# Side-chain replacements in a nanobody against RimM

The target was the PRC barrel domain of ribosome maturation factor RimM from *Frankia casuarinae*.

Target sequence: VEMWWDRDLVGLRAVTTAGMLLGHVTDIIHSPAGDLLAIGGPDGGEHLVPFVRDIVPTVDPPAGRIVVDPPPGL

Starting nanobody, numbered sequentially along the chain: EVQLVESGGGVVQPGRSLRLSCAASGFTFKHYNMHWVRQAPGKGLEWIGNIFFVGIPLYNPSLKSLVTISRDDSTNTLYLQMNSLRAEDTAIYYCARSNSPWVTVSNPIADLDYWGKGTLVTVSS

Here is the predicted structure of the unmutated complex.
Amino acid sequence: VEMWWDRDLVGLRAVTTAGMLLGHVTDIIHSPAGDLLAIGGPDGGEHLVPFVRDIVPTVDPPAGRIVVDPPPGL
Amino acid sequence: EVQLVESGGGVVQPGRSLRLSCAASGFTFKHYNMHWVRQAPGKGLEWIGNIFFVGIPLYNPSLKSLVTISRDDSTNTLYLQMNSLRAEDTAIYYCARSNSPWVTVSNPIADLDYWGKGTLVTVSS
């Protein structure tokens, strides 16, 4: 079972499936409705995405990265 | 053709509650993040919040205690519940569709590609 602490995820590189760097995980926002990843970009921008397999299919802390795969409609 | 049609606006007294609806057509509603944005007279756009296609809501922190966003994918409808309305909540309320899987915190409205015409809410005694 894939279980990660917030401290294991913060700092990971967030990339797209095409290899584009989105930034680094800065926080995980926990709520009863679900979790959001906060991704801080190189320009200081912050992006919030649902932490679900539909949007984040790969979580690889040993490799230092997560993969964000935008859904259809982009 | 993509269409978003807001309804439920009107004149309400301060302290009352109001629920706005947004009927969506022309696209696969359940695959899109949906947003509410408002514009008070003579002011800029103020982002109210988002509901991700997976059903997780995210709100403007300054409005978080006053609003609830929900969606019904079976009827292609987005909702905004507003409570304890104040005169400062007078605005045109817009429904909008995102073309992005995320919300950009510094400018949440930057990725909104289709907008409804808006529905006017006037809070007045």

All structures and outcomes were computed rather than measured, with each effect derived by comparing predicted interfaces.

## 1. Position 32

The first design put asparagine in place of the nanobody's Tyr32, a CDR1 residue resting against target Gly73. One would expect this variant to bind about as tightly as the starting nanobody, which remained the current lead. Asn32 only grazed target Leu74, and binder Thr104 lost its hydrogen bond to target His47, suggesting that neither original contact was essential.

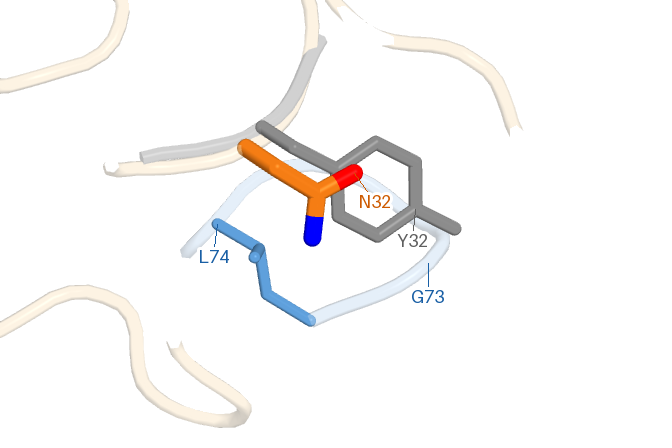
Asparagine (orange) in place of Tyr32 (gray), with target Gly73 and Leu74 (blue). These views use one predicted model apiece and draw its polar contacts as dashes; only those that persist from model to model count as bonds in the text.

## 2. Position 101

Phenylalanine went in place of Pro101 in CDR3, which touched target Pro70 and Leu74. This form was predicted to perform better and became the current lead. Phe101 reached target Val49, Val68, Pro70 and Pro71, while binder Tyr32 gained contact with target Leu74. The large nonpolar ring probably filled a hydrophobic hollow beyond proline's reach.

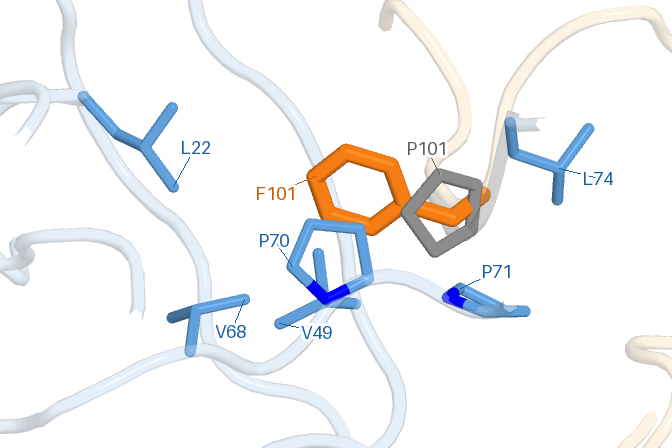
Phenylalanine in place of Pro101, with target Val49, Val68, Pro70 and Pro71.

## 3. Positions 56, 58, 103 and 104

This design had serine in place of Ile56, tyrosine in place of Leu58, leucine in place of Val103 and histidine in place of Thr104. In CDR2, Ile56 had touched target Gly34 and Leu36, and Leu58 target Leu36 and Leu48. Val103 had shared a backbone hydrogen bond with target Leu48, and Thr104 had bonded to target His47.

Predicted binding strength shrank relative to the current lead. The backbone bond survived, but the His47 bond disappeared and Ser56 hardly reached the target. Losing nonpolar bulk at 56 may have contributed, although no replacement was isolated.

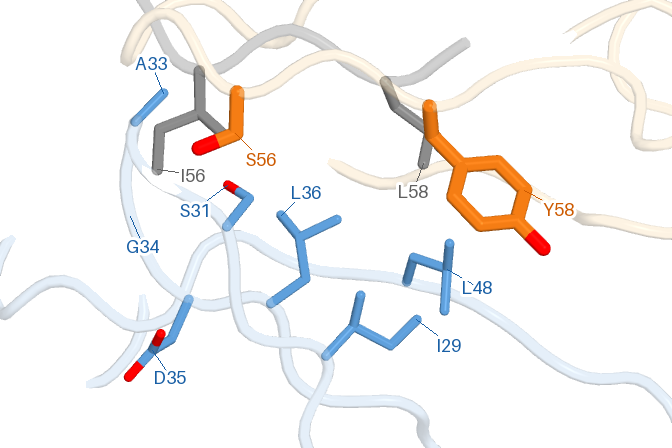
Serine in place of Ile56 and tyrosine in place of Leu58, with target Gly34, Leu36 and Leu48.

## 4. Position 101

Valine went in place of Phe101, whose ring lay among target Val49, Val68, Pro70 and Pro71. One would expect weaker binding than with the current lead, so phenylalanine stayed. Val101 met target Ile55, Pro70, Pro71 and Leu74 but missed both target valines. Hydrophobicity without length was apparently insufficient.

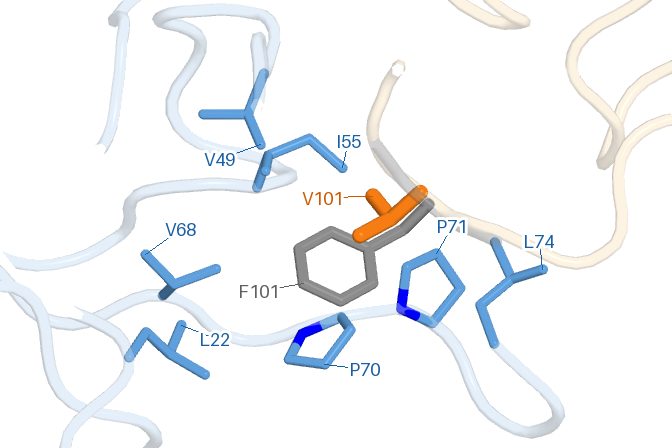
Valine in place of Phe101, with target Val49, Ile55, Val68 and Pro70.

## 5. Positions 54, 56, 99 and 102

Isoleucine went in place of Val54, valine in place of Ile56, phenylalanine in place of Asn99 and leucine in place of Trp102. On the target, the old residues had respectively touched Pro50; Gly34 and Leu36; Leu74, faintly; and Leu22, His47 and Val49.

This form was predicted to perform far worse than the current lead. Most contacts remained, but Leu102 fell short of target Leu22. That loss might have mattered, though the other replacements could also have been responsible.

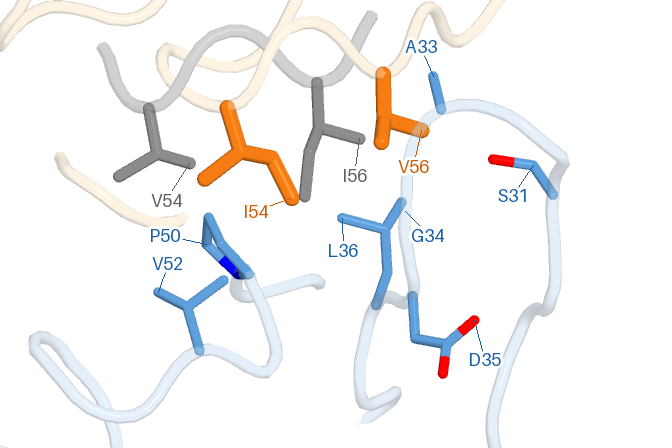
Valine in place of Ile56 and isoleucine in place of Val54, with target Ala33, Leu36, Pro50 and Val52.

## 6. Positions 58, 100, 103 and 104

This design carried glycine in place of both Leu58 and Val103, aspartate in place of Ser100 and arginine in place of Thr104. Leu58 had leaned on target Leu36 and Leu48, and Ser100 had brushed target Leu74. Val103 and Thr104 had hydrogen-bonded to target Leu48 and His47, respectively.

Computed binding strength fell far below the current lead's. No reliable binding arrangement emerged, so contacts could not explain why. Glycine may have loosened the backbone, and new charges may have suited this largely nonpolar site poorly.

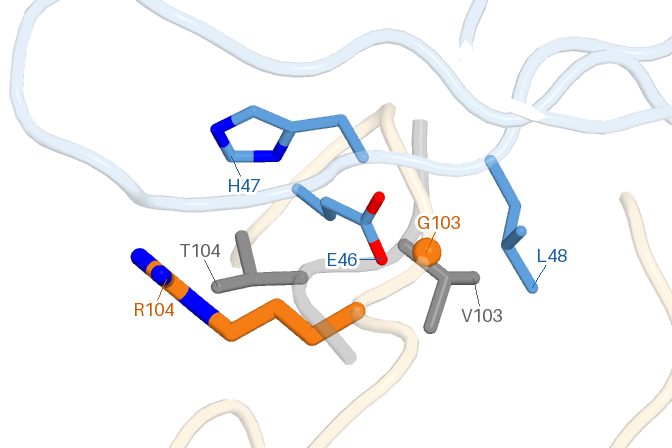
Glycine in place of Val103 and arginine in place of Thr104, with target Glu46, His47 and Leu48.

## 7. Positions 54, 103, 104 and 105

Phenylalanine went in place of both Val54 and Thr104, isoleucine in place of Val103 and serine in place of Val105. Val54 had touched target Pro50, while residues 103 to 105 had hydrogen-bonded along the target strand from Glu46 to Leu48.

One would expect this variant to bind far more weakly than the current lead. Its placement on the target was too uncertain to interpret, leaving disrupted strand pairing as only a possible cause.

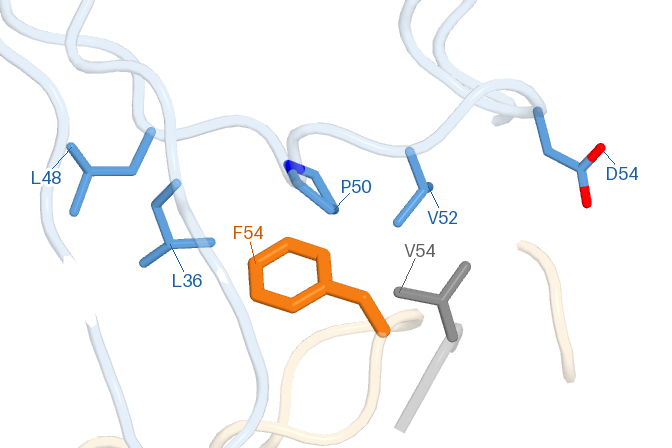
Phenylalanine in place of Val54, with target Leu36, Pro50 and Val52.

## 8. Position 58

Isoleucine went in place of Leu58, which lay against target Leu36 and Leu48. This form was predicted to perform on a par with the current lead, which was retained. Ile58 only skimmed those leucines, and binder Tyr32 lost contact with target Leu74, so close packing here seemed dispensable.

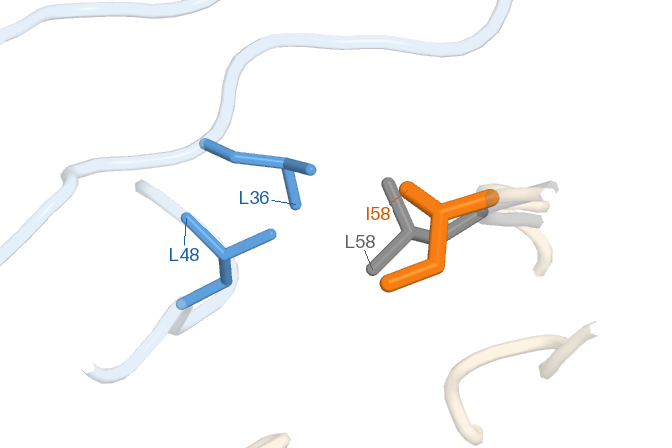
Isoleucine in place of Leu58, with target Leu36 and Leu48.

## 9. Position 56

Phenylalanine went in place of Ile56, which touched target Gly34 and Leu36. Predicted binding strength grew, and this design, carrying Phe56 and Phe101, became the current lead.

The ring covered target Ala33, Gly34, Asp35, Leu36 and Pro50. Binder His31, Phe52 and Val54 also gained contacts with target Pro72, Val49 and Ile55, respectively. A broad, flat side chain probably suited the surface left accessible by the target's small alanine and glycine.

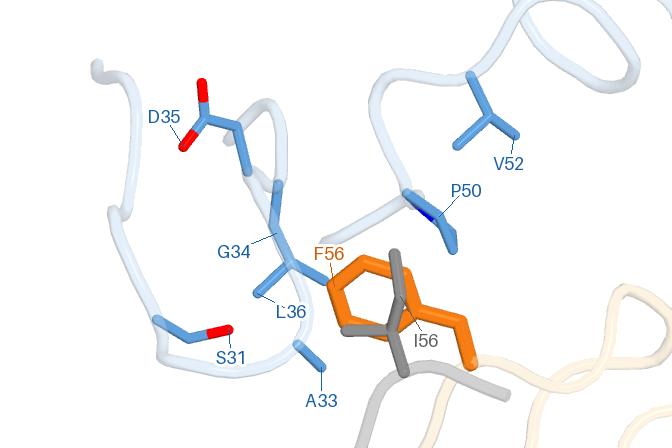
Phenylalanine in place of Ile56, with target Ala33 through Leu36 and Pro50.

## 10. Position 101

Tyrosine went in place of Phe101, then surrounded by target Leu22, Val49, Val68, Pro70 and Pro71. One would expect far weaker binding than with the current lead. Tyr101 touched only target Ile55 and Pro70, and the contacts just gained by binder His31, Phe52 and Val54 vanished. Burying a hydroxyl without a partner is costly, which likely kept the ring out of the hollow.

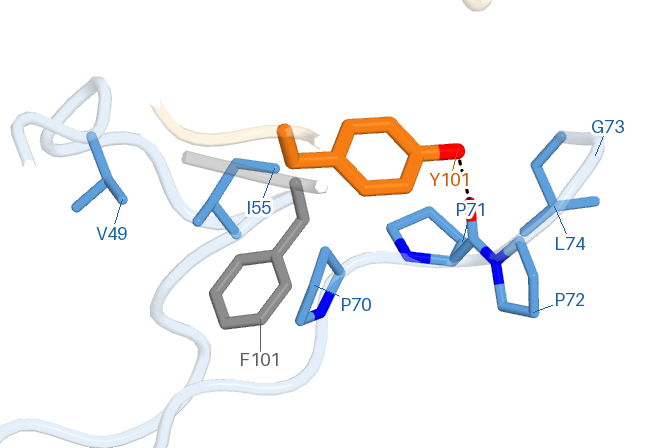
Tyrosine in place of Phe101, with target Val49, Ile55, Pro70 and Pro71.

## 11. Positions 52, 53, 100 and 103

This design had tryptophan in place of Phe52, arginine in place of Phe53, leucine in place of Ser100 and isoleucine in place of Val103. Phe52 had covered target Leu36, Val49 and Pro50, and Phe53 target Ile55 and Pro71. Ser100 had grazed target Leu74, and Val103 had paired with the backbone of target Leu48.

In the prediction, this form performed far worse than the current lead. Ile103 kept the backbone bond, Leu100 found no stable partner, and Trp52 exchanged target Val49 for Ile55. Arg53 formed a salt bridge with target Asp54 and hydrogen bonds to the target backbone at Asp54 and Asp69. These polar gains may not have repaid the lost aromatic packing, though individual effects remained unresolved.

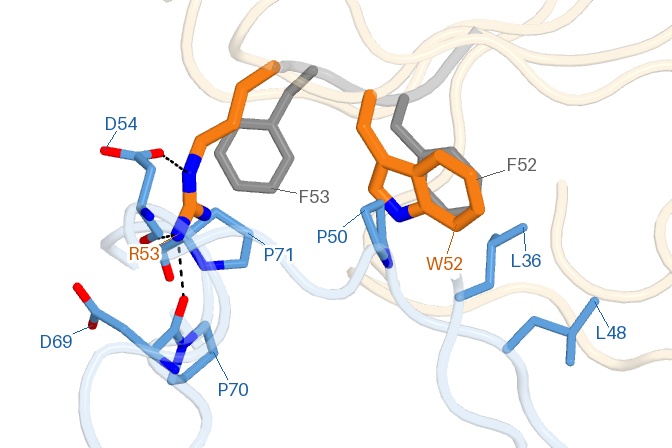
Tryptophan in place of Phe52 and arginine in place of Phe53, with target Leu36, Pro50, Asp54 and Asp69.

## 12. Position 104

Glutamine went in place of Thr104, which touched and hydrogen-bonded to target His47. Predicted binding strength persisted, and the current lead kept threonine. Gln104 rested on the histidine without the bond, again suggesting that this bond added little.

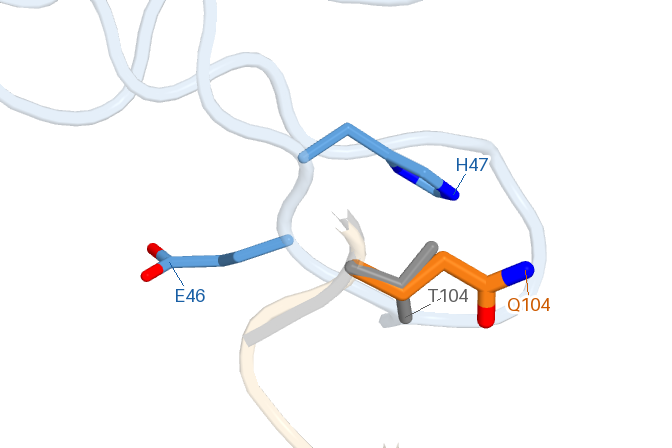
Glutamine in place of Thr104, with target Glu46 and His47.

## 13. Position 31

Phenylalanine went in place of His31, which sat against target Pro72. One would expect binding about as tight as with the current lead, which stayed unchanged. Phe31 met the same proline, so either ring seemed adequate.

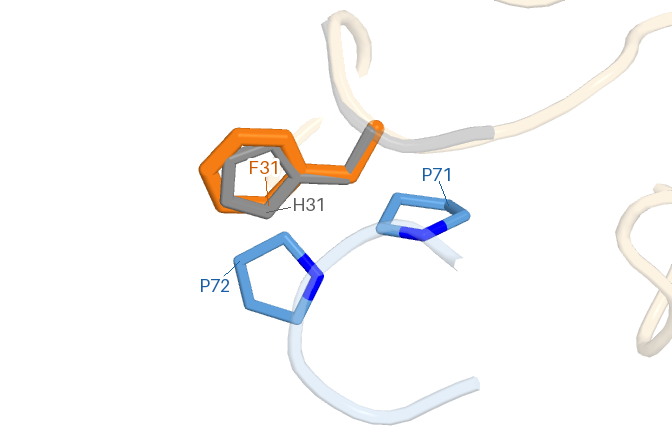
Phenylalanine in place of His31, with target Pro71 and Pro72.

## 14. Position 54

Histidine went in place of Val54, which contacted target Pro50 and Ile55. This form was predicted to perform far worse than the current lead. His54 traded target Ile55 for Val52, while binder Phe52, Phe56 and Pro57 lost contact with target Val49, Pro50 and Ala33, respectively. The larger, more polar side chain probably unsettled CDR2 as a whole.

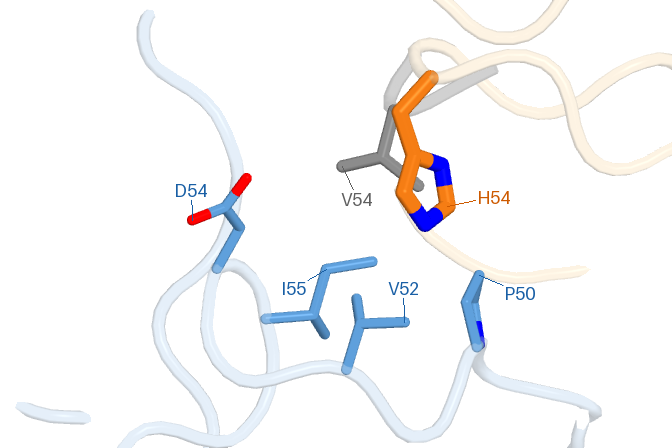
Histidine in place of Val54, with target Pro50, Val52 and Ile55.

## 15. Position 56

Histidine went in place of Phe56, which spanned target Ala33 through Leu36 and Pro50. Modelled binding strength shrank, so the current lead kept phenylalanine. His56 missed target Asp35 and Pro50, and binder Pro57 and Phe101 lost target Ala33 and Pro71, respectively. A smaller, polar ring apparently covered this patch less well.

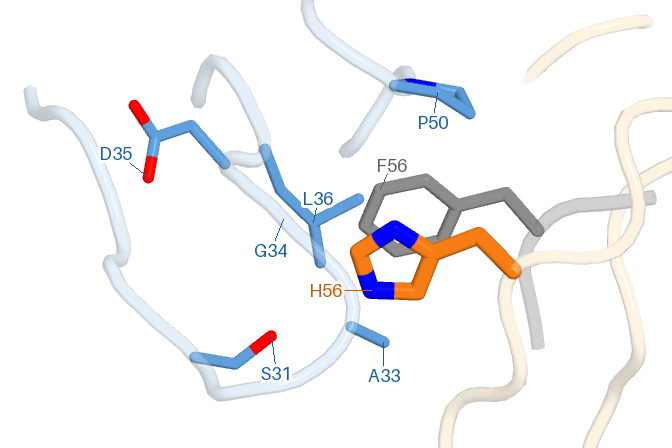
Histidine in place of Phe56, with target Ala33 through Leu36 and Pro50.

## 16. Positions 31, 102, 104 and 110

Phenylalanine went in place of His31, methionine in place of Trp102, glutamine in place of Thr104 and glycine in place of Ala110. His31 had touched target Pro72, and Trp102 target Leu22, Ile39, His47 and Val49. Both Trp102 and Thr104 had hydrogen-bonded to target His47, whereas Ala110 had no lasting target contact.

One would expect this variant to bind more tightly than the current lead, which it replaced. Phe31 added target Pro71, and binder Phe52 added target Leu48. Met102 kept target Leu22, His47 and Val49, the hydrogen bonds to His47 disappeared, and Gly110 stayed clear of the target. Because Phe31 and Gln104 had each seemed neutral alone, the gain may have come from flexible methionine, from glycine altering the loop, or from the combination.

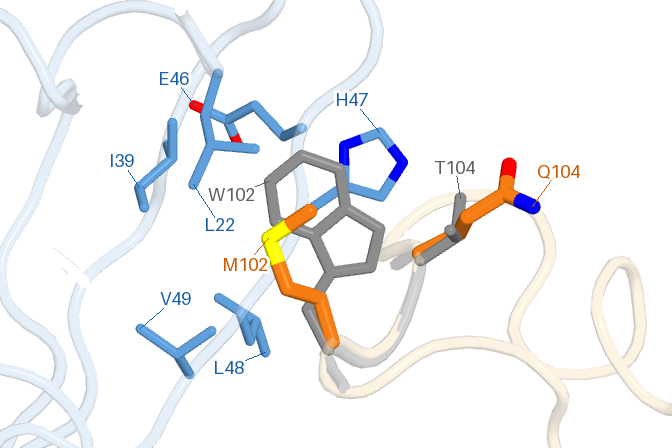
Methionine in place of Trp102 and glutamine in place of Thr104, with target Leu22, Ile39, His47 and Val49.

## What the target wanted from a binder

Design 16 was the best overall, carrying Phe31, Phe56, Phe101, Met102, Gln104 and Gly110. Its interface was modelled with confidence, and it was predicted to bind far better than the starting nanobody.

Final sequence: EVQLVESGGGVVQPGRSLRLSCAASGFTFKFYNMHWVRQAPGKGLEWIGNIFFVGFPLYNPSLKSLVTISRDDSTNTLYLQMNSLRAEDTAIYYCARSNSFMVQVSNPIGDLDYWGKGTLVTVSS

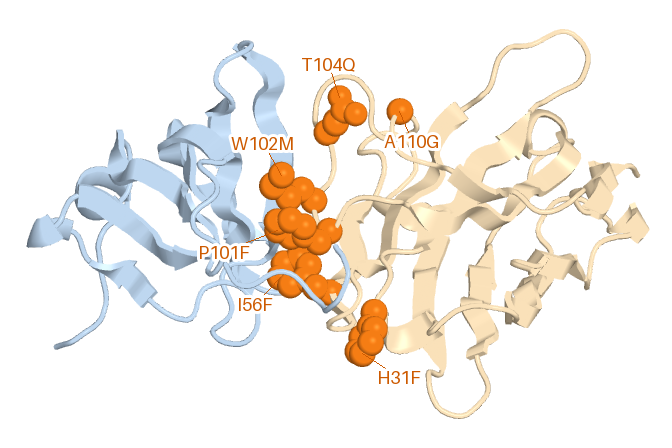
The final complex, with the target pale blue, the binder pale orange and the side chains differing from the start as orange spheres.

The predictions favored hydrophobic packing by CDR2 and CDR3, most clearly through phenylalanine at 101, reaching target Val49 and Val68, and at 56, covering target Ala33 through Leu36 and Pro50. Every lead also kept aromatic Phe52 and Phe53, compact Val54, and valines at 103 and 105, whose backbones paired with target Leu48 and Glu46. Of these, only Val54 was tested alone. Position 102 accommodated tryptophan or methionine, both long enough to reach target Leu22, and positions 31, 32, 58 and 104 tolerated some change.

The predictions disfavored valine or tyrosine at 101 and histidine at 54 or 56. Designs that introduced charges also fared badly, though always alongside other replacements. Overall, well-fitted nonpolar side chains appeared to matter more than side-chain hydrogen bonds.